Target, a GNAT family N-acetyltransferase from Pseudomonadota: MKTDTSLLVRPSTSGDIGAITKIYAESVLNGLGTFEIEPPDDVEMMARRNSILQQGLPYLVAERNGEIAGFAYANLYRPRAAYINTVEDSVYIAADMRGTGVGRALLKEVINLSRQAGKQQMVAVIGDSGNRGSINLHKALGFRLVGIMESVGYKHERWVDTVIMQKNLNSDD

Starting design, a 72-residue minibinder: MKLTFEDVVFFMLFGFRASVNSDDPEIISLGIKMAKAFIEQLEKEGDDSETSKKLLKSFKKKLKKLEEKKAQ

A model of the two together, with the target as the first chain:
Amino acid sequence: MKTDTSLLVRPSTSGDIGAITKIYAESVLNGLGTFEIEPPDDVEMMARRNSILQQGLPYLVAERNGEIAGFAYANLYRPRAAYINTVEDSVYIAADMRGTGVGRALLKEVINLSRQAGKQQMVAVIGDSGNRGSINLHKALGFRLVGIMESVGYKHERWVDTVIMQKNLNSDD
Amino acid sequence: MKLTFEDVVFFMLFGFRASVNSDDPEIISLGIKMAKAFIEQLEKEGDDSETSKKLLKSFKKKLKKLEEKKAQ
């Protein structure tokens, strides 16, 4: 049997929310990439998606072999008017699809579409400092390290760092 | 309906569920605005999946509940 290695990055549809919720729930329960403790349901995840779309920002999925391999989006970095031109990216990959280029394909298009939406800066907030995959992904796509906030989270009975990285969306690098 | 920047700020701080459970008239009005915007967005997308239909129905039910609360 041939393995199909094709990867399609596309805008999400409302029909994708079940898969998105499952992927996010796995990160909530088993990972450090989100500091949420209790996984949200489909209603809450749809509301979050719709809020991002209402801002004119990208909310994308990656599809491989007819299955959703991951999702990514940009959102307002912080709820203050002066931040209107600054977004934060988020990338979540299905556990069995990590390390296969899905995150790179998703983040590359989130960057492109955020630039097209007129945004100027993109911030990555990465949990934990041991998350070399996410740090290296962002570095490869032109993010610079801003700093590490040590022990600002507490999850899975341990203290967790956040790594702050930043990209100027409107520079060549 | 298009959400304002202030509507987005409220959503980021409190989430949609807070509007459904509130007795504050300003929060109820914001919840109505959010529900209408989300319903319009989902209807425009026109996705025929059972997931989409269920969620659209859920948002419509929440909108009706909010409108009943506002009329009190």
């Amino acid at each position: 049997m041939k393995t199909d290695t094709s990867l399609l990055v596309r805008p999400s549809t409302s029909g994708d929310i079940g898969a998105i919720t499952k992927i996010y729930a796995e990160s909530v329960l088993n990972g450090l990439g989100t500091f949420e403790i209790e996984p949200p349901d489909d209603v809450e995840m749809m509301a979050r998606r719709n809020s991002i779309l209402q801002q004119g920002l990208p909310y994308l999925v990656a599809e491989r072999n007819g299955e959703i391999a991951g999702f990514a989006y940009a959102n307002l970095y912080r709820p203050r008017a002066a931040y209107i031109n600054t977004v934060e990216d988020s990338v979540y990959i299905a556990a069995d699809m990590r390390g296969t280029g899905v995150g790179r394909a998703l983040l590359k298009e989130v960057i492109n579409l955020s630039r097209q939406a007129g945004k100027q800066q993109m911030v990555a907030v990465i949990g934990d400092s041991g998350n070399r995959g996410s740090i290296n992904l962002h570095k490869a796509l032109g993010f610079r390290l801003v700093g590490i906030m040590e022990s600002v989270g507490y999850k899975h009975e341990r203290w967790v760092d956040t790594v702050i990285m930043q990209k100027n969306l409107n520079s060549d690098d | 309906m298009k959400l304002t920047f202030e509507d987005v700020v409220f959503f980021m701080l409190f989430g949609f569920r807070a509007s459904v459970n509130s007795d504050d008239p300003e929060i109820i009005s914001l919840g109505i605005k959010m529900a209408k915007a989300f319903i319009e967005q989902l209807e425009k997308e026109g996705d025929d999946s059972e997931t989409s239909k269920k969620l659209l129905k859920s948002f419509k039910k929440k909108l009706k509940k909010l409108e009943e609360k506002k009329a009190q």

The site centred on the target helix spanning D42 to Q55. It was flanked by T13 to G18 and by the strand residue L76, with the following loop out to I84. All structures and binding changes described here were computed, not measured.

## Variant 1: V8→L

Binder V8, in the first helix, packed against target Q55. The V8→L variant's engagement with the target was predicted to fade sharply. No reliable bound arrangement emerged, possibly because the longer leucine did not fit, and the starting design remained the running best.

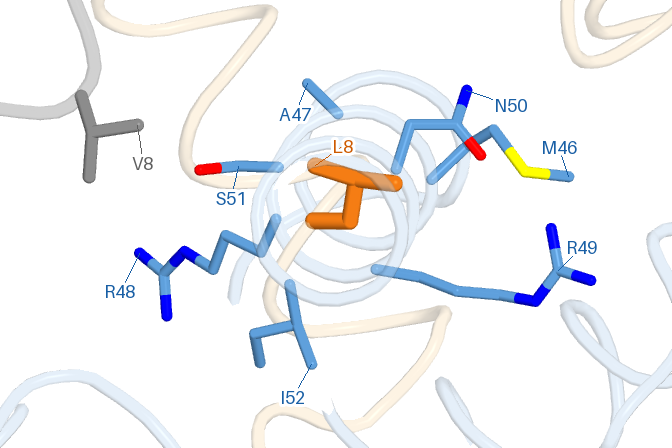
V8→L overlaid on the earlier pose near target M46 to I52, with the old side chain gray, the new one orange and target residues blue. Throughout, dashed lines are the polar contacts of just the one model drawn; the text follows the consensus of the predictions, so the two can differ.

## Variant 2: F11→L

Binder F11, also in the first helix, lay against target A47, R48 and S51. For predicted binding, F11→L was strongly detrimental. The model could not place this variant with confidence, leaving no contacts to explain the loss, and it was discarded.

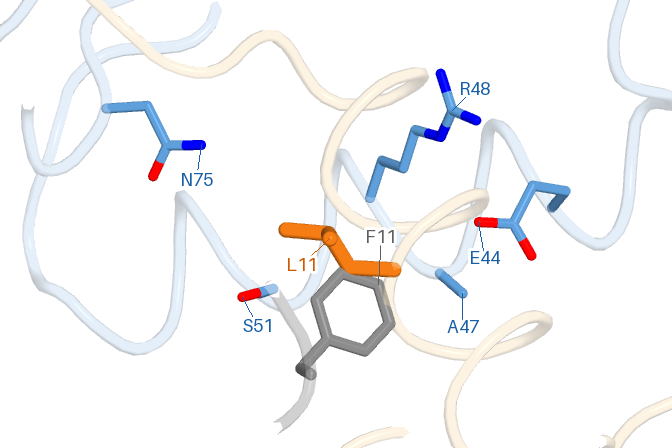
F11→L overlaid on the earlier pose near target E44, A47, R48 and S51.

## Variant 3: S49→E

Binder S49, in a loop, only grazed target G15. Given S49→E, modelled binding dropped steeply. Again no dependable pose was found, a result that so faint a contact did not explain, and serine was retained.

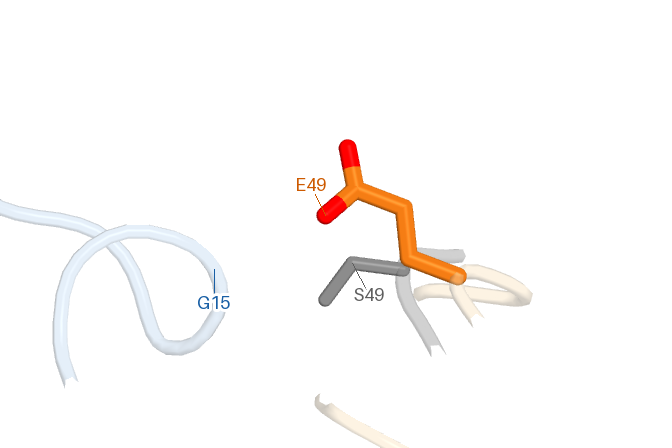
S49→E beside target G15.

## Variant 4: F38→Q

Binder F38, in the third helix, packed on target A47 and N50. Compared with the running best, F38→Q was predicted to enhance affinity, and it was carried forward.

Glutamine kept both contacts. The backbone of binder A37 gained a hydrogen bond to target N50, and binder Q41 and K62 reached target M46 and V43, respectively, although binder F59 left target A47. A slimmer, polar side chain may have let the helix settle closer around the asparagine.

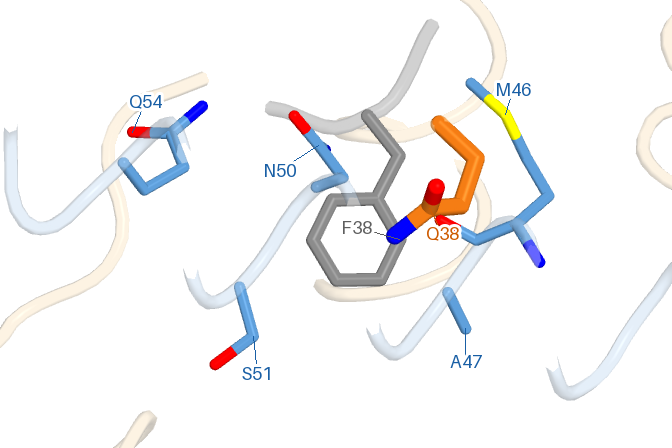
F38→Q among target M46, A47, N50, S51 and Q54.

## Variant 5: L42→F

Binder L42, one turn further along, rested on target M46. In the model, the L42→F variant looked like a much worse binder than the running best, and it was rejected.

Phenylalanine touched target S14 as well as M46, but binder A37 shifted its hydrogen bond from target N50 to Q54, and binder Q41 lost target M46. The bulky ring probably displaced the helix.

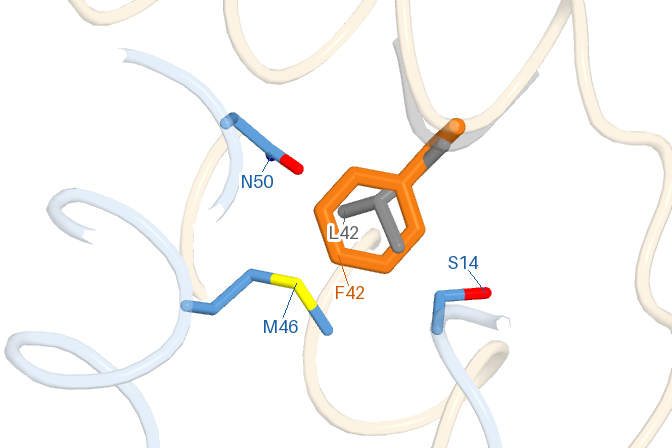
L42→F near target S14, M46 and N50.

## Variant 6: E45→D

Binder E45, in the third helix, formed hydrogen bonds with target S14, including its backbone, and a salt bridge with target R49. Per the model, binding after E45→D moved far downward, so glutamate stayed.

Aspartate made only marginal contact with S14 and no salt bridge. It had the same charge but, being one methylene shorter, apparently lacked the reach.

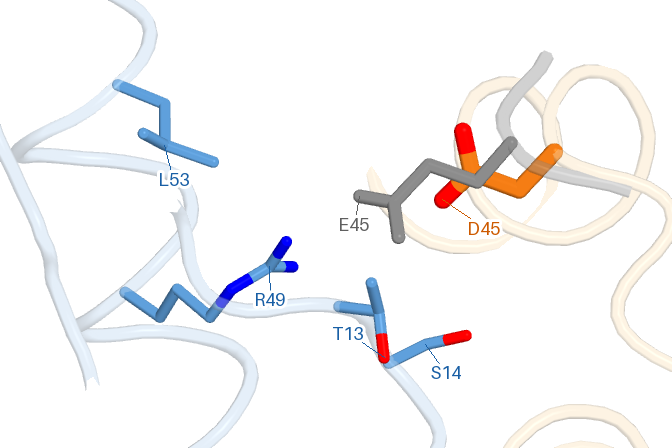
E45→D near target T13, S14, R49 and L53.

## Variant 7: F5→R

Binder F5, in the first helix, packed on target L76, R80, A81 and I84. The F5→R variant's engagement with the target was predicted to intensify, and it became the running best, carrying F5→R/F38→Q.

Arginine still packed on I84 and hydrogen-bonded to the backbone of target R78 and P79. Backbone carbonyls in a loop are natural acceptors for a guanidinium group. These bonds evidently outweighed the lost packing, which included that of binder M12 on target P79.

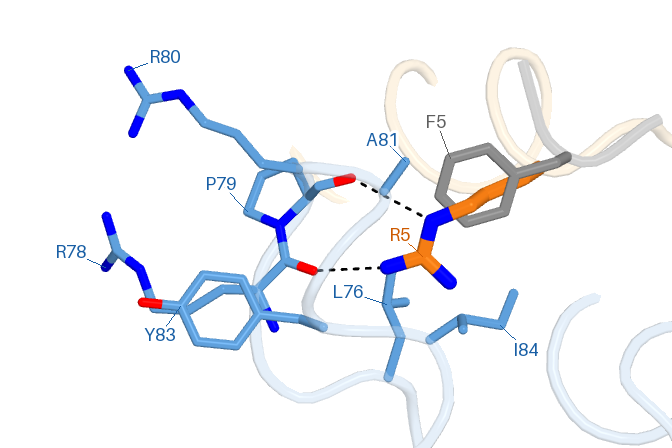
F5→R beside target L76, R78 to A81, Y83 and I84.

## Variant 8: L3→V

Binder L3, in the N-terminal loop, packed on target Q54 and bonded to it through its backbone. For computed binding, L3→V was detrimental, and it was not kept.

Valine still touched Q54, but the backbone hydrogen bonds to that residue from binder positions 1 and 3 both disappeared. The short, β-branched side chain may have repositioned the terminus.

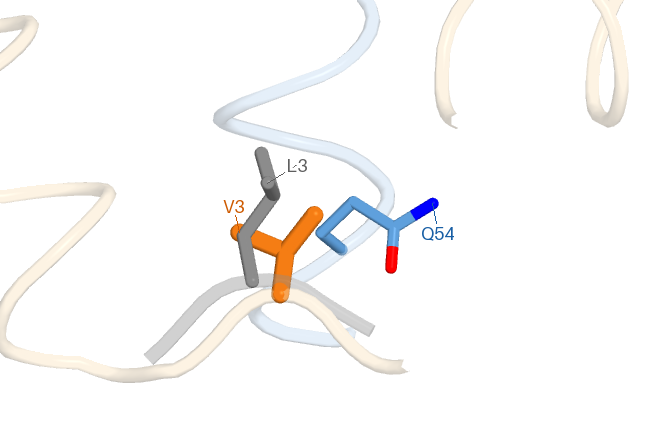
L3→V beside target Q54.

## Variant 9: R5→L

Binder R5 bonded to the backbone of target R78 and P79 and packed on target I84. Given R5→L, predicted binding dropped, and arginine was retained.

Leucine merely brushed target L76 and I84. Binder M12 regained target P79, but binder M1 lost its bond to target Q54. The decline suggested that the loop favored a hydrogen-bond donor over a hydrophobic side chain.

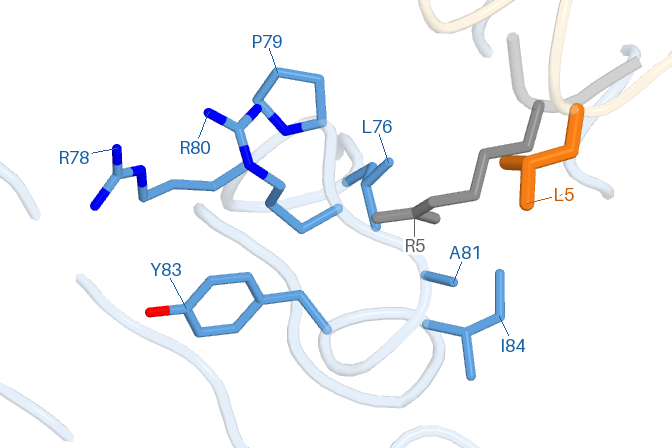
R5→L near target L76, R78, P79 and I84.

## Variant 10: F11→L

In the running best, binder F11 packed on target E44, A47, R48 and S51. Compared with that design, F11→L was predicted to enhance affinity, and it was carried forward alongside F5→R/F38→Q.

Leucine kept all these contacts except E44, so the contacts did not explain the gain. The same substitution had fared very poorly in the starting design. Its value therefore appeared to depend on F5→R, F38→Q or both.

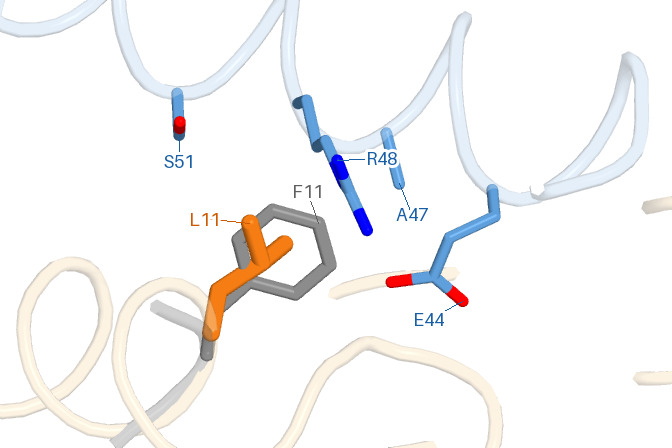
F11→L among target E44, A47, R48 and S51.

## Variant 11: L3→V

With L11 in place, binder L3 still packed on target Q54 and made a backbone hydrogen bond to it. The L3→V variant looked, in the model, like a worse binder than the running best and was set aside.

Both N-terminal bonds to Q54 were lost again, and binder V8 and L11 came off target S51, although binder R5 gained target L76. A shifted terminus may have disturbed the first helix.

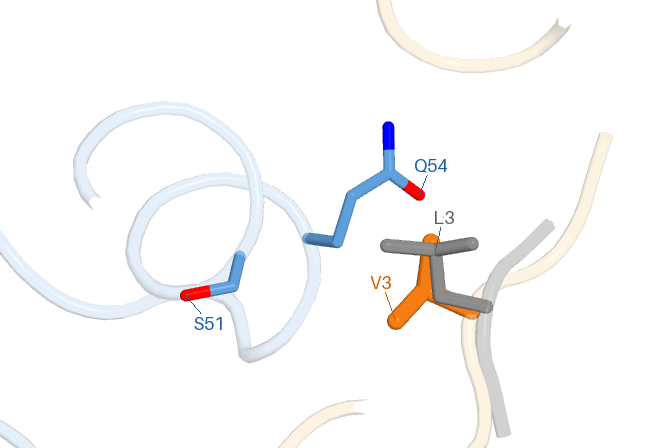
L3→V near target S51 and Q54.

## Variant 12: L3→M

Binder L3, lying against target Q54, was next replaced with a longer, unbranched residue. Per the model, binding after L3→M moved downward, and leucine stayed.

Methionine preserved the packing and backbone bond at Q54 and added target S51, while binder R5 lost target I84. Keeping the bond was thus insufficient, and leucine's particular shape seemed to matter.

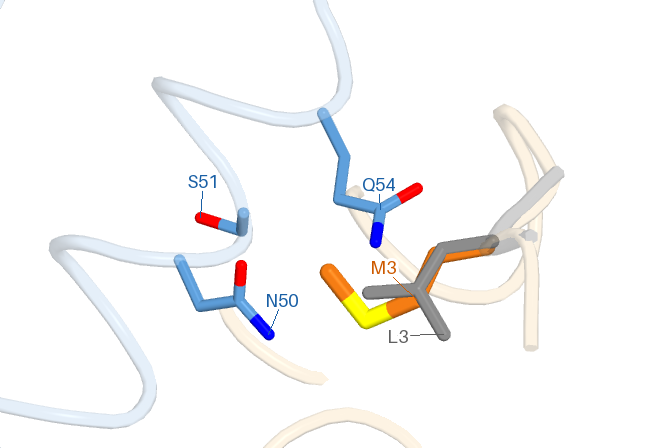
L3→M near target N50, S51 and Q54.

## Variant 13: L42→W

Binder L42 still packed on target M46. The L42→W variant's engagement with the target was predicted to fade greatly, and the running best was unchanged.

Like phenylalanine, tryptophan reached target S14 and M46. Binder Q38 slid from target A47 to M46, and binder Q41 lost target M46. Both aromatic residues appeared too large for this position, despite their added contact.

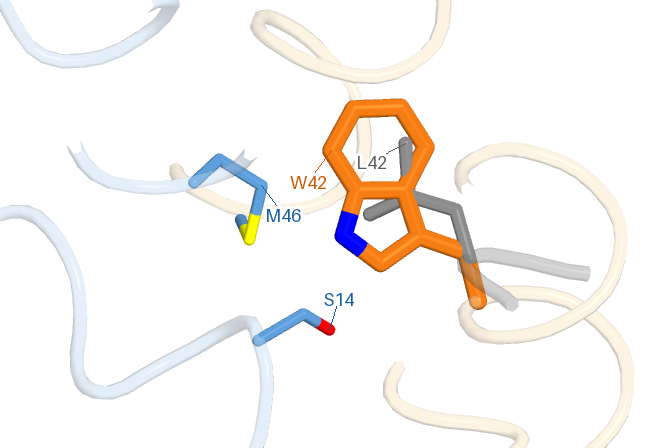
L42→W beside target S14 and M46.

## Variant 14: E45→Q

Binder E45 linked target S14 and R49 through hydrogen bonds and a salt bridge. For predicted binding, E45→Q was severely detrimental, and it was rejected.

Glutamine held no lasting contact with the target. Elsewhere, binder A37 lost its bond to target N50, and binder R17 came near the like-charged target R48. Since glutamine matches glutamate in length, the missing negative charge was the likely cause.

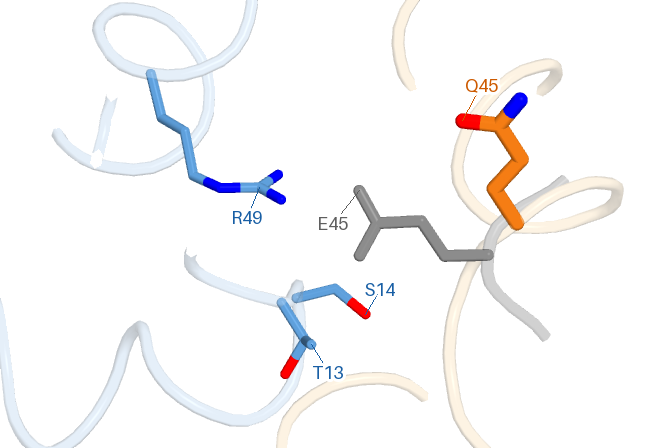
E45→Q near target T13, S14 and R49.

## Variant 15: M12→L

Binder M12, in the first helix, packed on target L76. Given M12→L, computed binding stayed about level, and the running best kept methionine.

Leucine made the same contact, suggesting that either medium-sized hydrophobic side chain could cover L76.

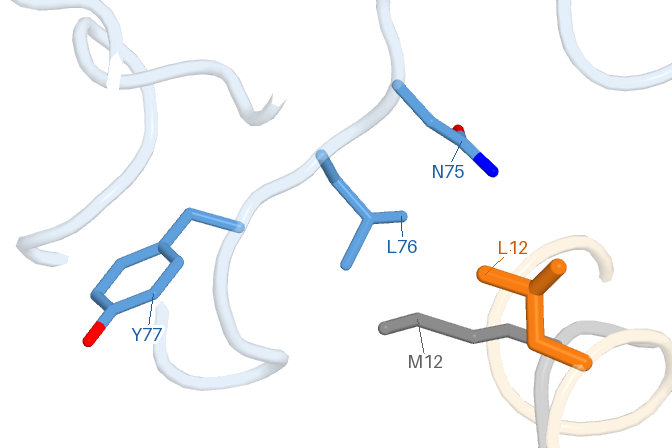
M12→L beside target N75, L76 and Y77.

## Variant 16: R5→P

Binder R5 held the target loop at R78, P79 and I84. Compared with the running best, R5→P was predicted to reduce affinity greatly, and it was discarded.

Proline made no persistent target contact, and binder V8 lost target S51. Proline cannot donate hydrogen bonds, and its short, rigid ring may also have altered the start of the helix.

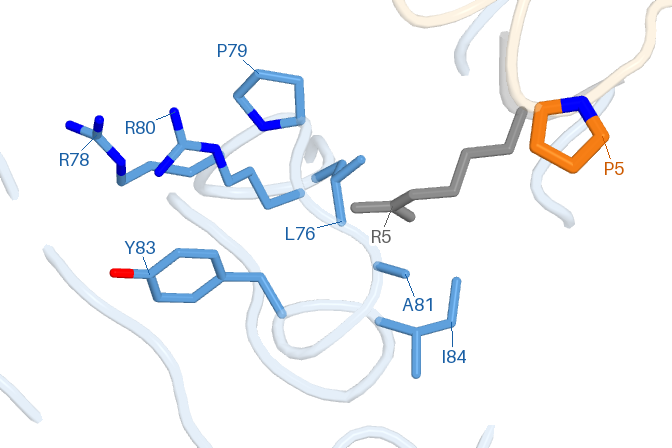
R5→P near target L76, R78, P79 and I84.

## Variant 17: E45→D

Binder E45 retained its hydrogen bonds to target S14 and its salt bridge to target R49. The E45→D variant was modelled as a far worse binder than the running best and was not kept.

Aspartate only skimmed both partners, as would be expected of too short a side chain. Taken with E45→Q, this implied that both length and charge were needed.

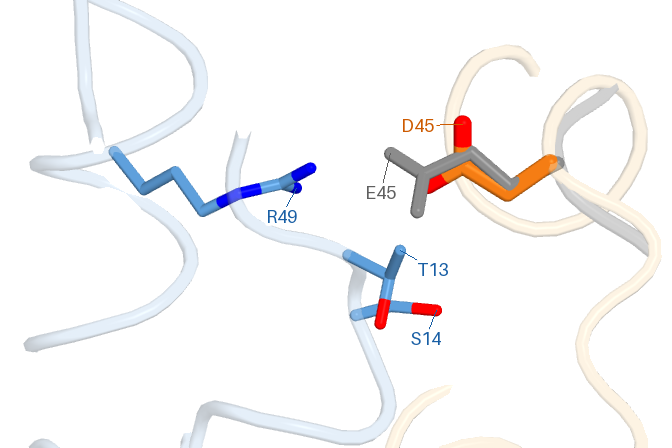
E45→D near target T13, S14 and R49.

## Final design and target preferences

The best design overall was variant 10, carrying F5→R/F11→L/F38→Q. It was predicted to bind far better than the starting design, with a confidently modelled interface.

Final sequence: MKLTREDVVFLMLFGFRASVNSDDPEIISLGIKMAKAQIEQLEKEGDDSETSKKLLKSFKKKLKKLEEKKAQ

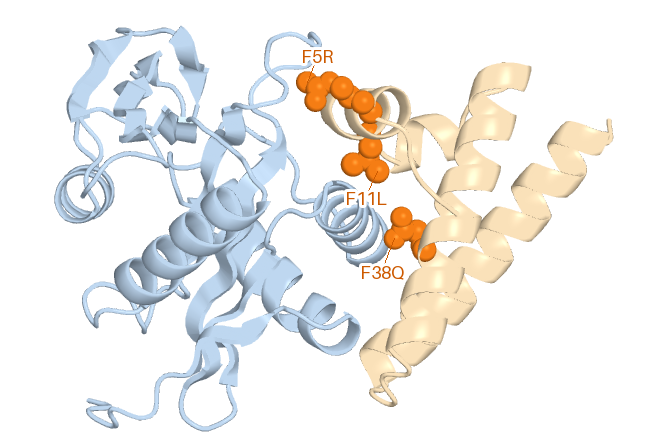
The final complex, with the target pale blue, the binder pale orange and side chains that differ from the start as orange spheres.

The predictions favored polar anchors on both flanks of the target's central helix. Binder position 45 called for glutamate to engage target S14 and R49, and position 5 did best with arginine, bonding to the backbone of target R78 and P79.

Along that helix, the model preferred moderately sized binder side chains: glutamine at 38 against target N50, leucine at 42 on target M46, and leucine at 3 on target Q54. Leucine at 11 was favored only once R5 and Q38 were present. Binder position 12 accepted methionine or leucine against target L76. Binder F16, L55 and F59 added hydrophobic packing around target V43 but were never varied.

The predictions argued against aromatic bulk at binder position 42, a shorter or uncharged residue at 45, leucine or proline at 5, and valine or methionine at 3. V8→L and S49→E were also strongly disfavored, although each was tested only in the starting design.